# Designing a minibinder against a Pseudomonas DUF1842 protein

The binder covered a stretch of β-sheet and its adjoining loops on a DUF1842 domain-containing protein from Pseudomonas. This surface mixed charged side chains with aromatic rings, prolines and other nonpolar groups.

Target sequence: MPTTQKTSHDHTSPNPHKATGFMHVEVIALSGNRILLNIHQIHRDMGGTRITGNATENGIRYTVSFTMSEEFLPAGQYDFPGDRIRDIHYMVVIPGQPEWVYPARRAHLVIYENTPAPFISGDLIFETQAVGGEEYRVEIRPFEVRGKD

Starting binder: MTYDEKKDIAEEVAADVLAENGVDAPFTVVPIPSDDGGDPYWALALNGDDPIPDQELLLEFKRRAEEALSQ

All structures and binding effects here were computed, and only experiments could confirm them. Each mutant was compared with the parent sequence, meaning the best design up to that point. Mutations always refer to the binder.

## 1. p.Leu44Val and p.Asn47Leu

Predicted binding was stronger with this pair, and both were carried forward. Position 44, in the second strand, made no steady target contact with either residue. Loop residue 47 lay against target Gln129 before and after, while binder Thr28 lost its hydrogen bond to Gln129 and binder Pro53 left target Trp100. Leucine may have offered better nonpolar packing, but this mutant could not separate the two mutations.

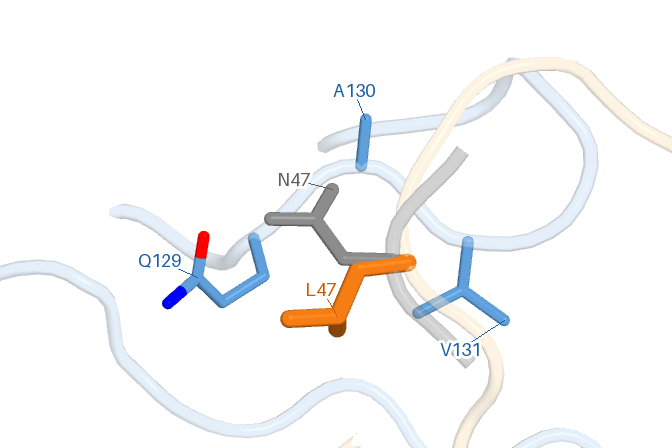
p.Asn47Leu beside target Gln129, Ala130 and Val131, with the old side chain gray, the new one orange and target residues blue. In every panel, a dashed line is a polar contact in that particular model; the description keeps to bonds found in a majority of the models.

## 2. p.Lys62Arg

This second-helix mutation ranked lower. Lys62 had no stable target contact in this parent, whereas arginine formed a salt bridge with target Glu99. The contacts did not explain the decline.

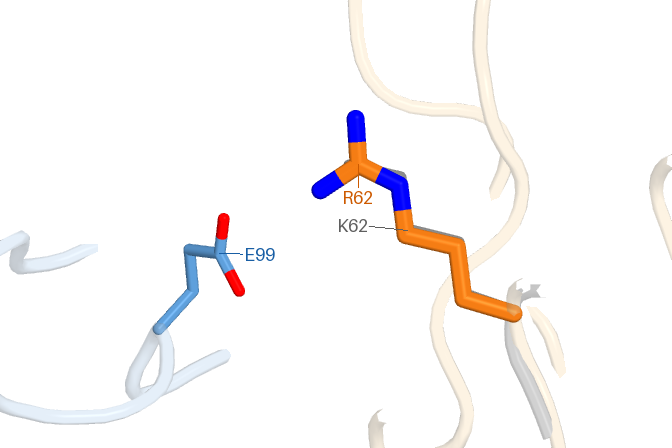
p.Lys62Arg near target Glu99.

## 3. p.Ile32Glu and p.Asp35Tyr

Together these were predicted to weaken binding. In the first strand, Ile32 had packed against target His89, Met91 and Val101; glutamate lost Val101 and added a hydrogen bond to His89. Loop residue 35 traded its salt bridge with target Arg61 for contacts with target Gln41, His43 and Asn54. Placing a charge on a largely nonpolar patch or breaking the ion pair could each have been costly, despite new salt bridges from the binder's first helix.

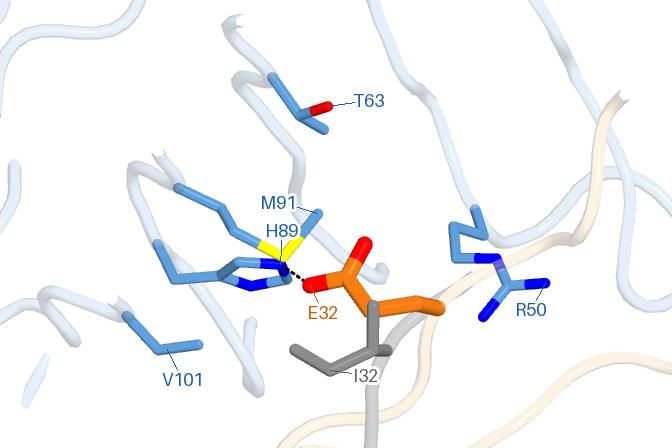
p.Ile32Glu among target His89, Met91 and Val101.

## 4. p.Leu59Glu

The mutant ranked higher and became the parent sequence. Neither this parent's leucine nor the glutamate held a steady target contact from the second helix, but binder Ile52 gained packing against target Pro98. The benefit was probably indirect, perhaps because glutamate suits an exposed helical position.

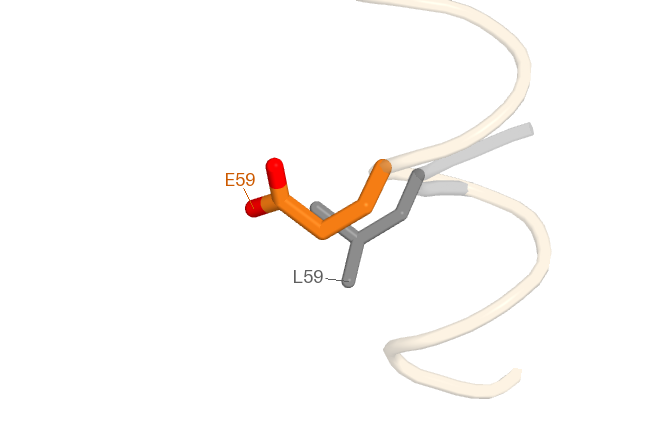
p.Leu59Glu, with no target residue close enough to draw.

## 5. p.Gly48Val

Predicted binding was far weaker. Loop residue Gly48 had made backbone hydrogen bonds with target Ala130, Gly132 and Gly133, and the mutant could not be placed reliably on the target. Glycine allows close approach and unusual backbone angles, either of which branched valine may have prevented.

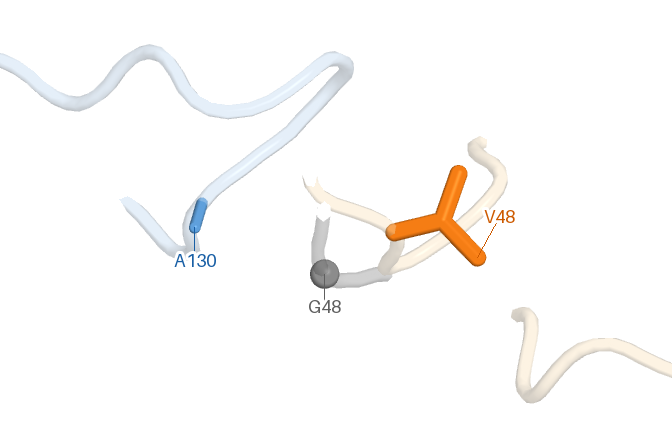
p.Gly48Val laid onto the earlier design's pose, near target Ala130.

## 6. p.Tyr3Phe and p.Asp49Trp

This combination was expected to hurt greatly. Tyr3, in the first helix, had rested against target Arg86 and Asp87 and hydrogen-bonded to the latter; loop residue Asp49 had only grazed target Gly132 and Gly133. No dependable bound arrangement emerged, so the missing hydroxyl, the bulky indole or both could have been responsible.

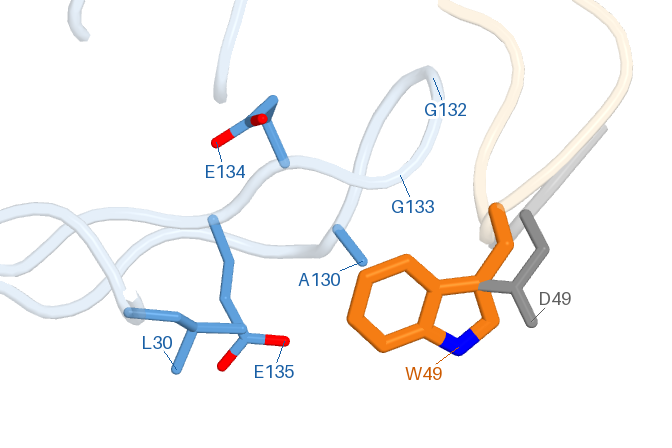
p.Asp49Trp near target Ala130, Gly132, Gly133 and Glu134.

## 7. p.Leu47Asn

Restoring asparagine ranked far lower. Leucine had packed against target Gln129, and without it the binder's placement became uncertain. This single mutation supported a preference for nonpolar packing at position 47 in this parent, although the starting design had docked with asparagine there.

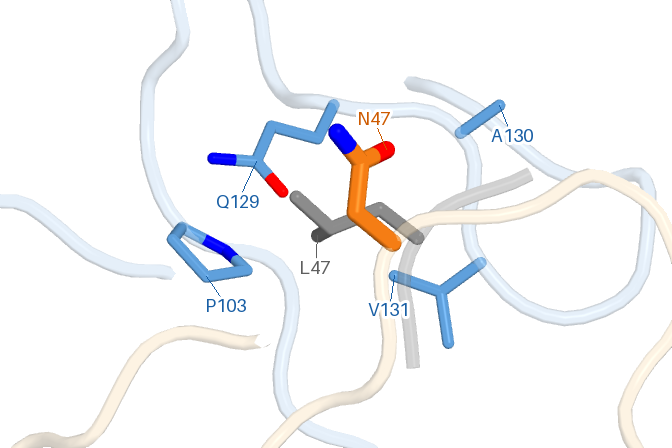
p.Leu47Asn near target Pro103, Gln129, Ala130 and Val131.

## 8. p.Ile52Ala

The shorter side chain was predicted to weaken binding. Loop residue Ile52 had touched target Pro98 and Trp100, while alanine kept only Trp100. Binder Ala45 gained contact with target Val101, but this apparently did not make up for the lost reach.

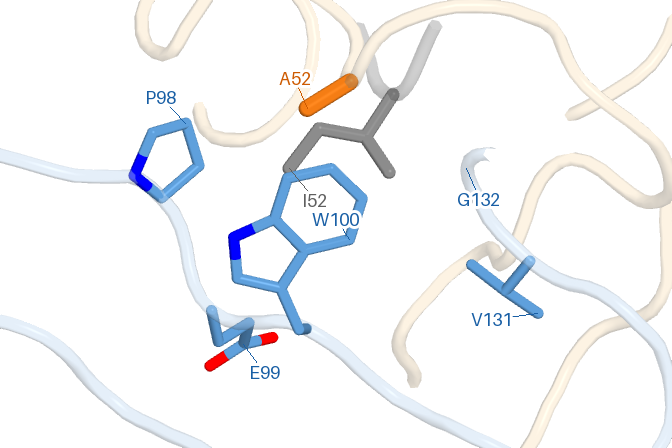
p.Ile52Ala beside target Pro98 and Trp100.

## 9. p.Lys62Tyr

Tyrosine made predicted binding much weaker. In this parent, Lys62 formed a salt bridge with target Glu99, which tyrosine replaced with a hydrogen bond. Binder Val30 also lost contact with target Pro103, so the cost may have involved packing elsewhere in the interface.

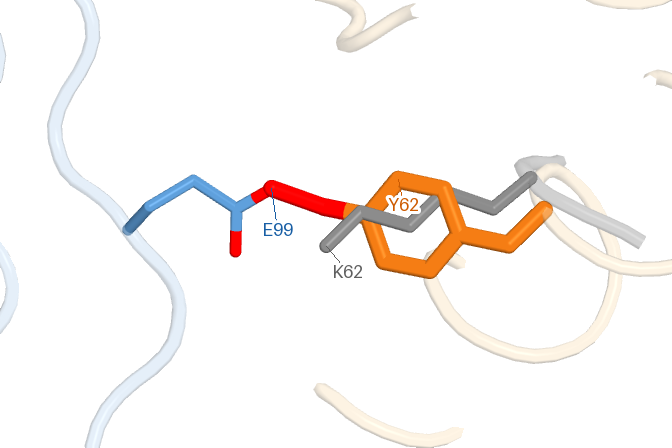
p.Lys62Tyr near target Glu99.

## 10. p.Gly48Ser

Serine ranked far lower. The glycine's backbone bonds to target Ala130, Gly132 and Gly133 again gave way to an uncertain complex. Since small, polar serine fared like valine, the loop probably needed the absence of a side chain.

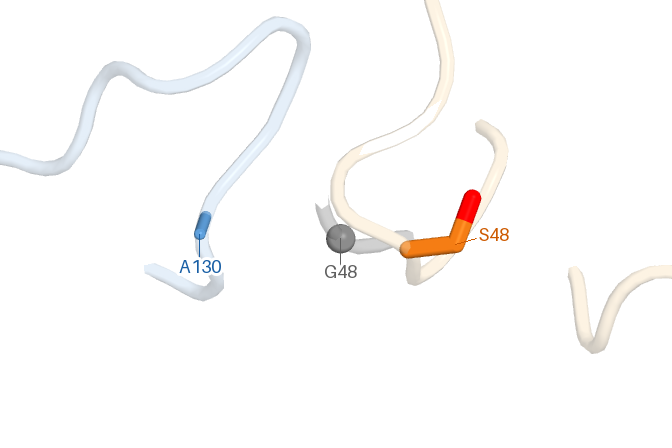
p.Gly48Ser near target Ala130.

## 11. p.Ile52Val and p.Lys62Arg

The pair was predicted to weaken binding sharply. Like alanine, Val52 retained target Trp100 but lost Pro98. Arg62 did not maintain the lysine's salt bridge with target Glu99. Either loss could have contributed.

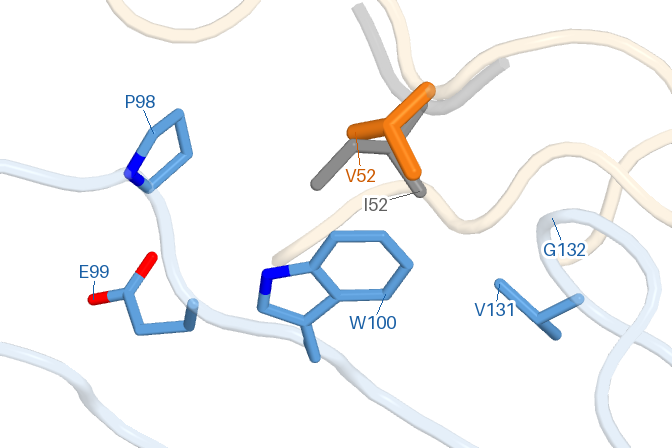
p.Ile52Val beside target Pro98 and Trp100.

## 12. p.Ala45Met

This second-strand mutation was expected to hurt substantially. Alanine had sat against target Pro103, whereas methionine contacted target Val101. Binder Thr28 also lost Pro103, and binder Tyr41 lost its packing on target Glu99, suggesting that the longer side chain disturbed a close fit.

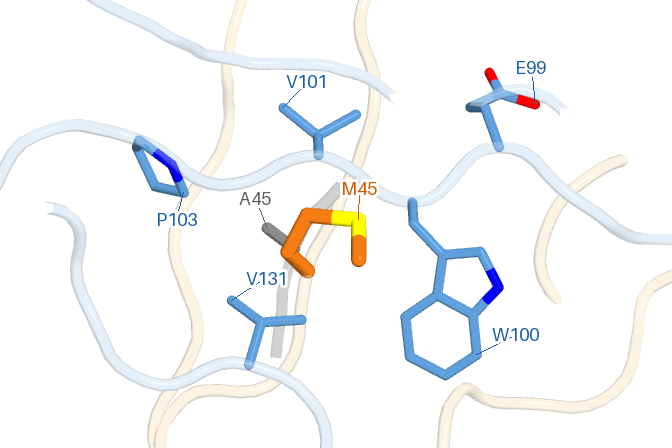
p.Ala45Met near target Val101 and Pro103.

## 13. p.Ile32Met

Predicted binding became far weaker. Isoleucine had rested on target His89 and Met91, but methionine yielded no trustworthy complex. Nonpolar character alone seemed insufficient; isoleucine's branched shape, which favors strands, may also have mattered.

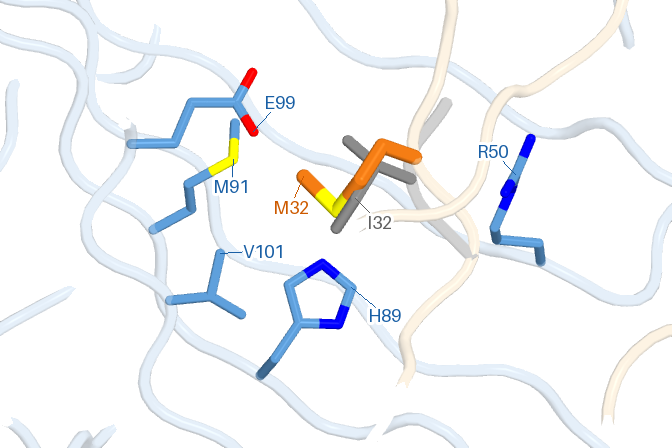
p.Ile32Met near target His89, Met91 and Val101.

## 14. p.Val30Leu

Leucine was predicted to strengthen binding and entered the parent sequence. This first-strand position contacted target His89, Val101 and Pro103 both before and after. The extra carbon plausibly filled that patch more fully, and binder Asp49 also gained packing against target Gly133.

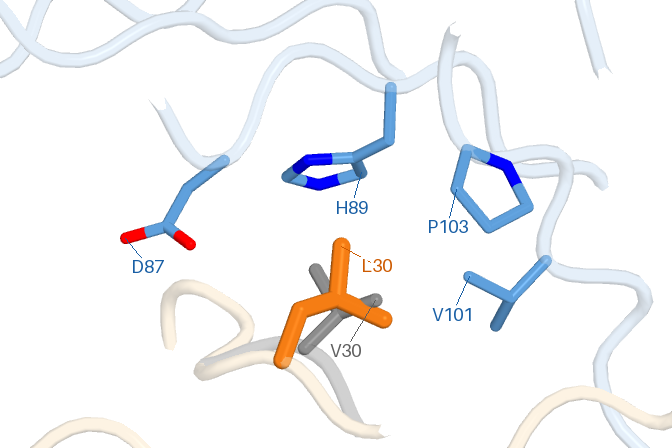
p.Val30Leu among target His89, Val101 and Pro103.

## 15. p.Lys62Tyr

In the new parent, this mutation ranked about the same. Tyrosine again exchanged the salt bridge to target Glu99 for a hydrogen bond, and also touched target Lys6, while binder Asp49 lost target Gly133. This time position 30 kept target Pro103, so Leu30 may have made tyrosine tolerable. Lysine was retained.

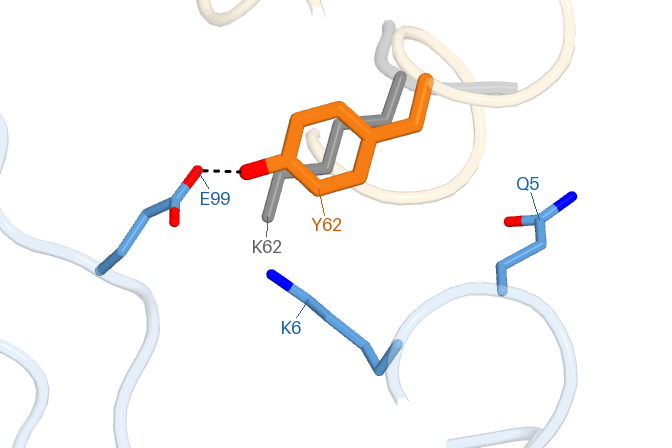
p.Lys62Tyr near target Lys6 and Glu99.

## 16. p.Pro53Arg and p.Lys62Glu

The double mutant ranked much lower. Loop residue Pro53 had only brushed target Pro98; arginine packed against target Pro98 and Trp100 and hydrogen-bonded to the backbone of Pro98 and Glu99. Glu62, however, replaced a salt bridge with a like charge near Glu99. The binder shifted, and its Ile52 lost both partners. Charge repulsion, loss of the rigid proline or both may have outweighed the new contacts.

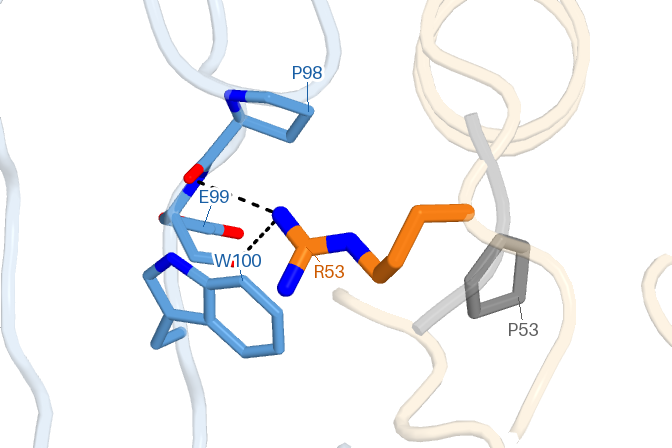
p.Pro53Arg beside target Pro98, Glu99 and Trp100.

## 17. p.Ala45Glu and p.Lys62Asp

Predicted binding was again far weaker with these two acidic residues. Glu45 left target Pro103 for Val101 and Val131, hydrogen-bonding to the Val101 backbone, while Asp62 lost the salt bridge to target Glu99. The binder moved, and its Thr28 and Leu30 also lost Pro103. This resembled the disturbance seen with Met45, although the two mutations' effects could not be separated.

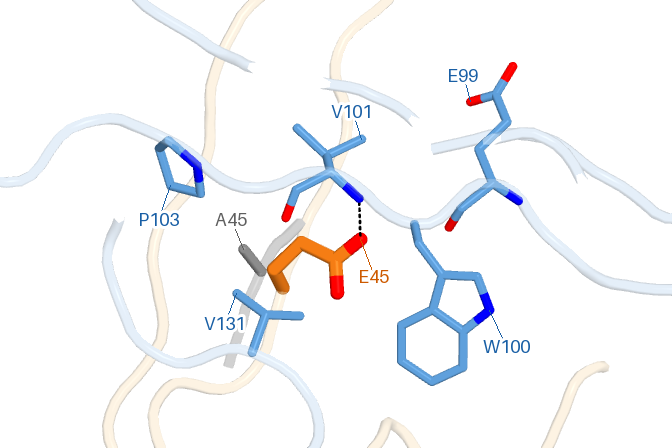
p.Ala45Glu near target Val101, Pro103 and Val131.

## 18. p.Gln55Arg

Predicted binding was essentially unchanged, so glutamine stayed. This second-helix position gave up packing against target Pro98 for a hydrogen bond to the backbone of target Gly96, apparently an even trade.

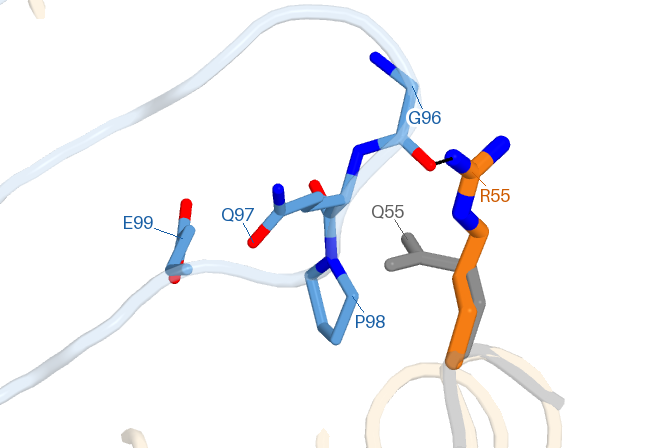
p.Gln55Arg near target Gly96 and Pro98.

## 19. p.Tyr3Phe and p.Gln55Asp

These mutations were expected to hurt markedly. Phe3 still lay against target Arg86 and Asp87 but lacked the hydroxyl that had bonded to Asp87. Asp55 kept contact with target Pro98 while adding negative charge near an acidic loop residue, target Glu99. Both Phe3 mutants ranked far lower, which pointed to the hydroxyl, but neither tested it alone.

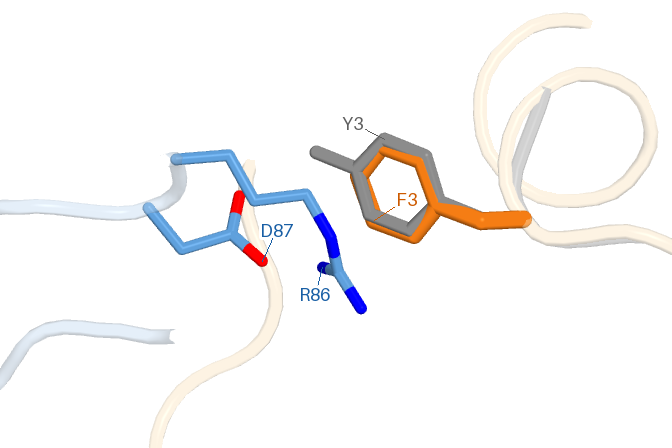
p.Tyr3Phe beside target Arg86 and Asp87.

## What the predictions favored

The best design was mutant 14, carrying p.Val30Leu, p.Leu44Val, p.Asn47Leu and p.Leu59Glu. It ranked far higher than the start, with a confidently predicted interface.

Final binder: MTYDEKKDIAEEVAADVLAENGVDAPFTVLPIPSDDGGDPYWAVALLGDDPIPDQELLEEFKRRAEEALSQ

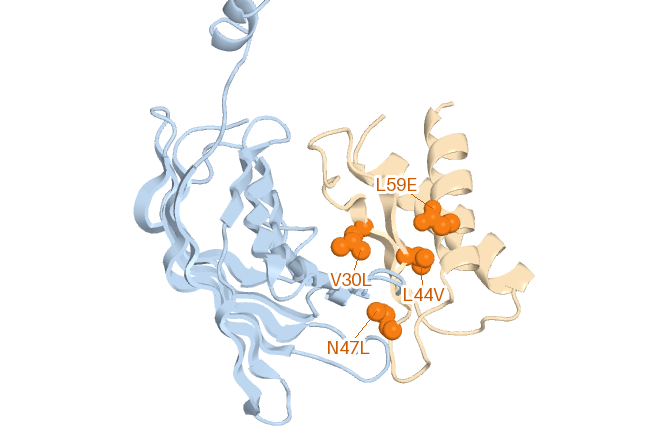
The final complex, with the target pale blue, the binder pale orange and side chains that differ from the start as orange spheres.

The predictions favored closely fitted nonpolar side chains on the binder: Leu30 and Ile32 over the target patch formed by His89, Met91, Val101 and Pro103, and small Ala45 against Pro103. They also favored Leu47 against target Gln129, Ile52 reaching target Pro98 and Trp100, and Gly48 for backbone bonding to the target loop from Ala130 to Gly133.

Polar contacts completed the modelled interface, with binder Tyr3 meeting target Asp87, binder Asp35 meeting target Arg61, and binder Tyr41 and Lys62 meeting target Glu99. The evidence for keeping Tyr3 and Asp35 came only from double mutants, Tyr41 was never varied, and the preference at 62 depended on the parent. Glutamate was favored over leucine at 59, without steady target contact.

The predictions argued against adding a side chain at binder position 48, enlarging 45, shortening 52, or using methionine at 32 or asparagine at 47. Acidic residues at 32 or 62 were also disfavored, though only tested alongside other mutations. New hydrogen bonds and salt bridges were no guarantee of stronger predicted binding, especially when existing packing was lost.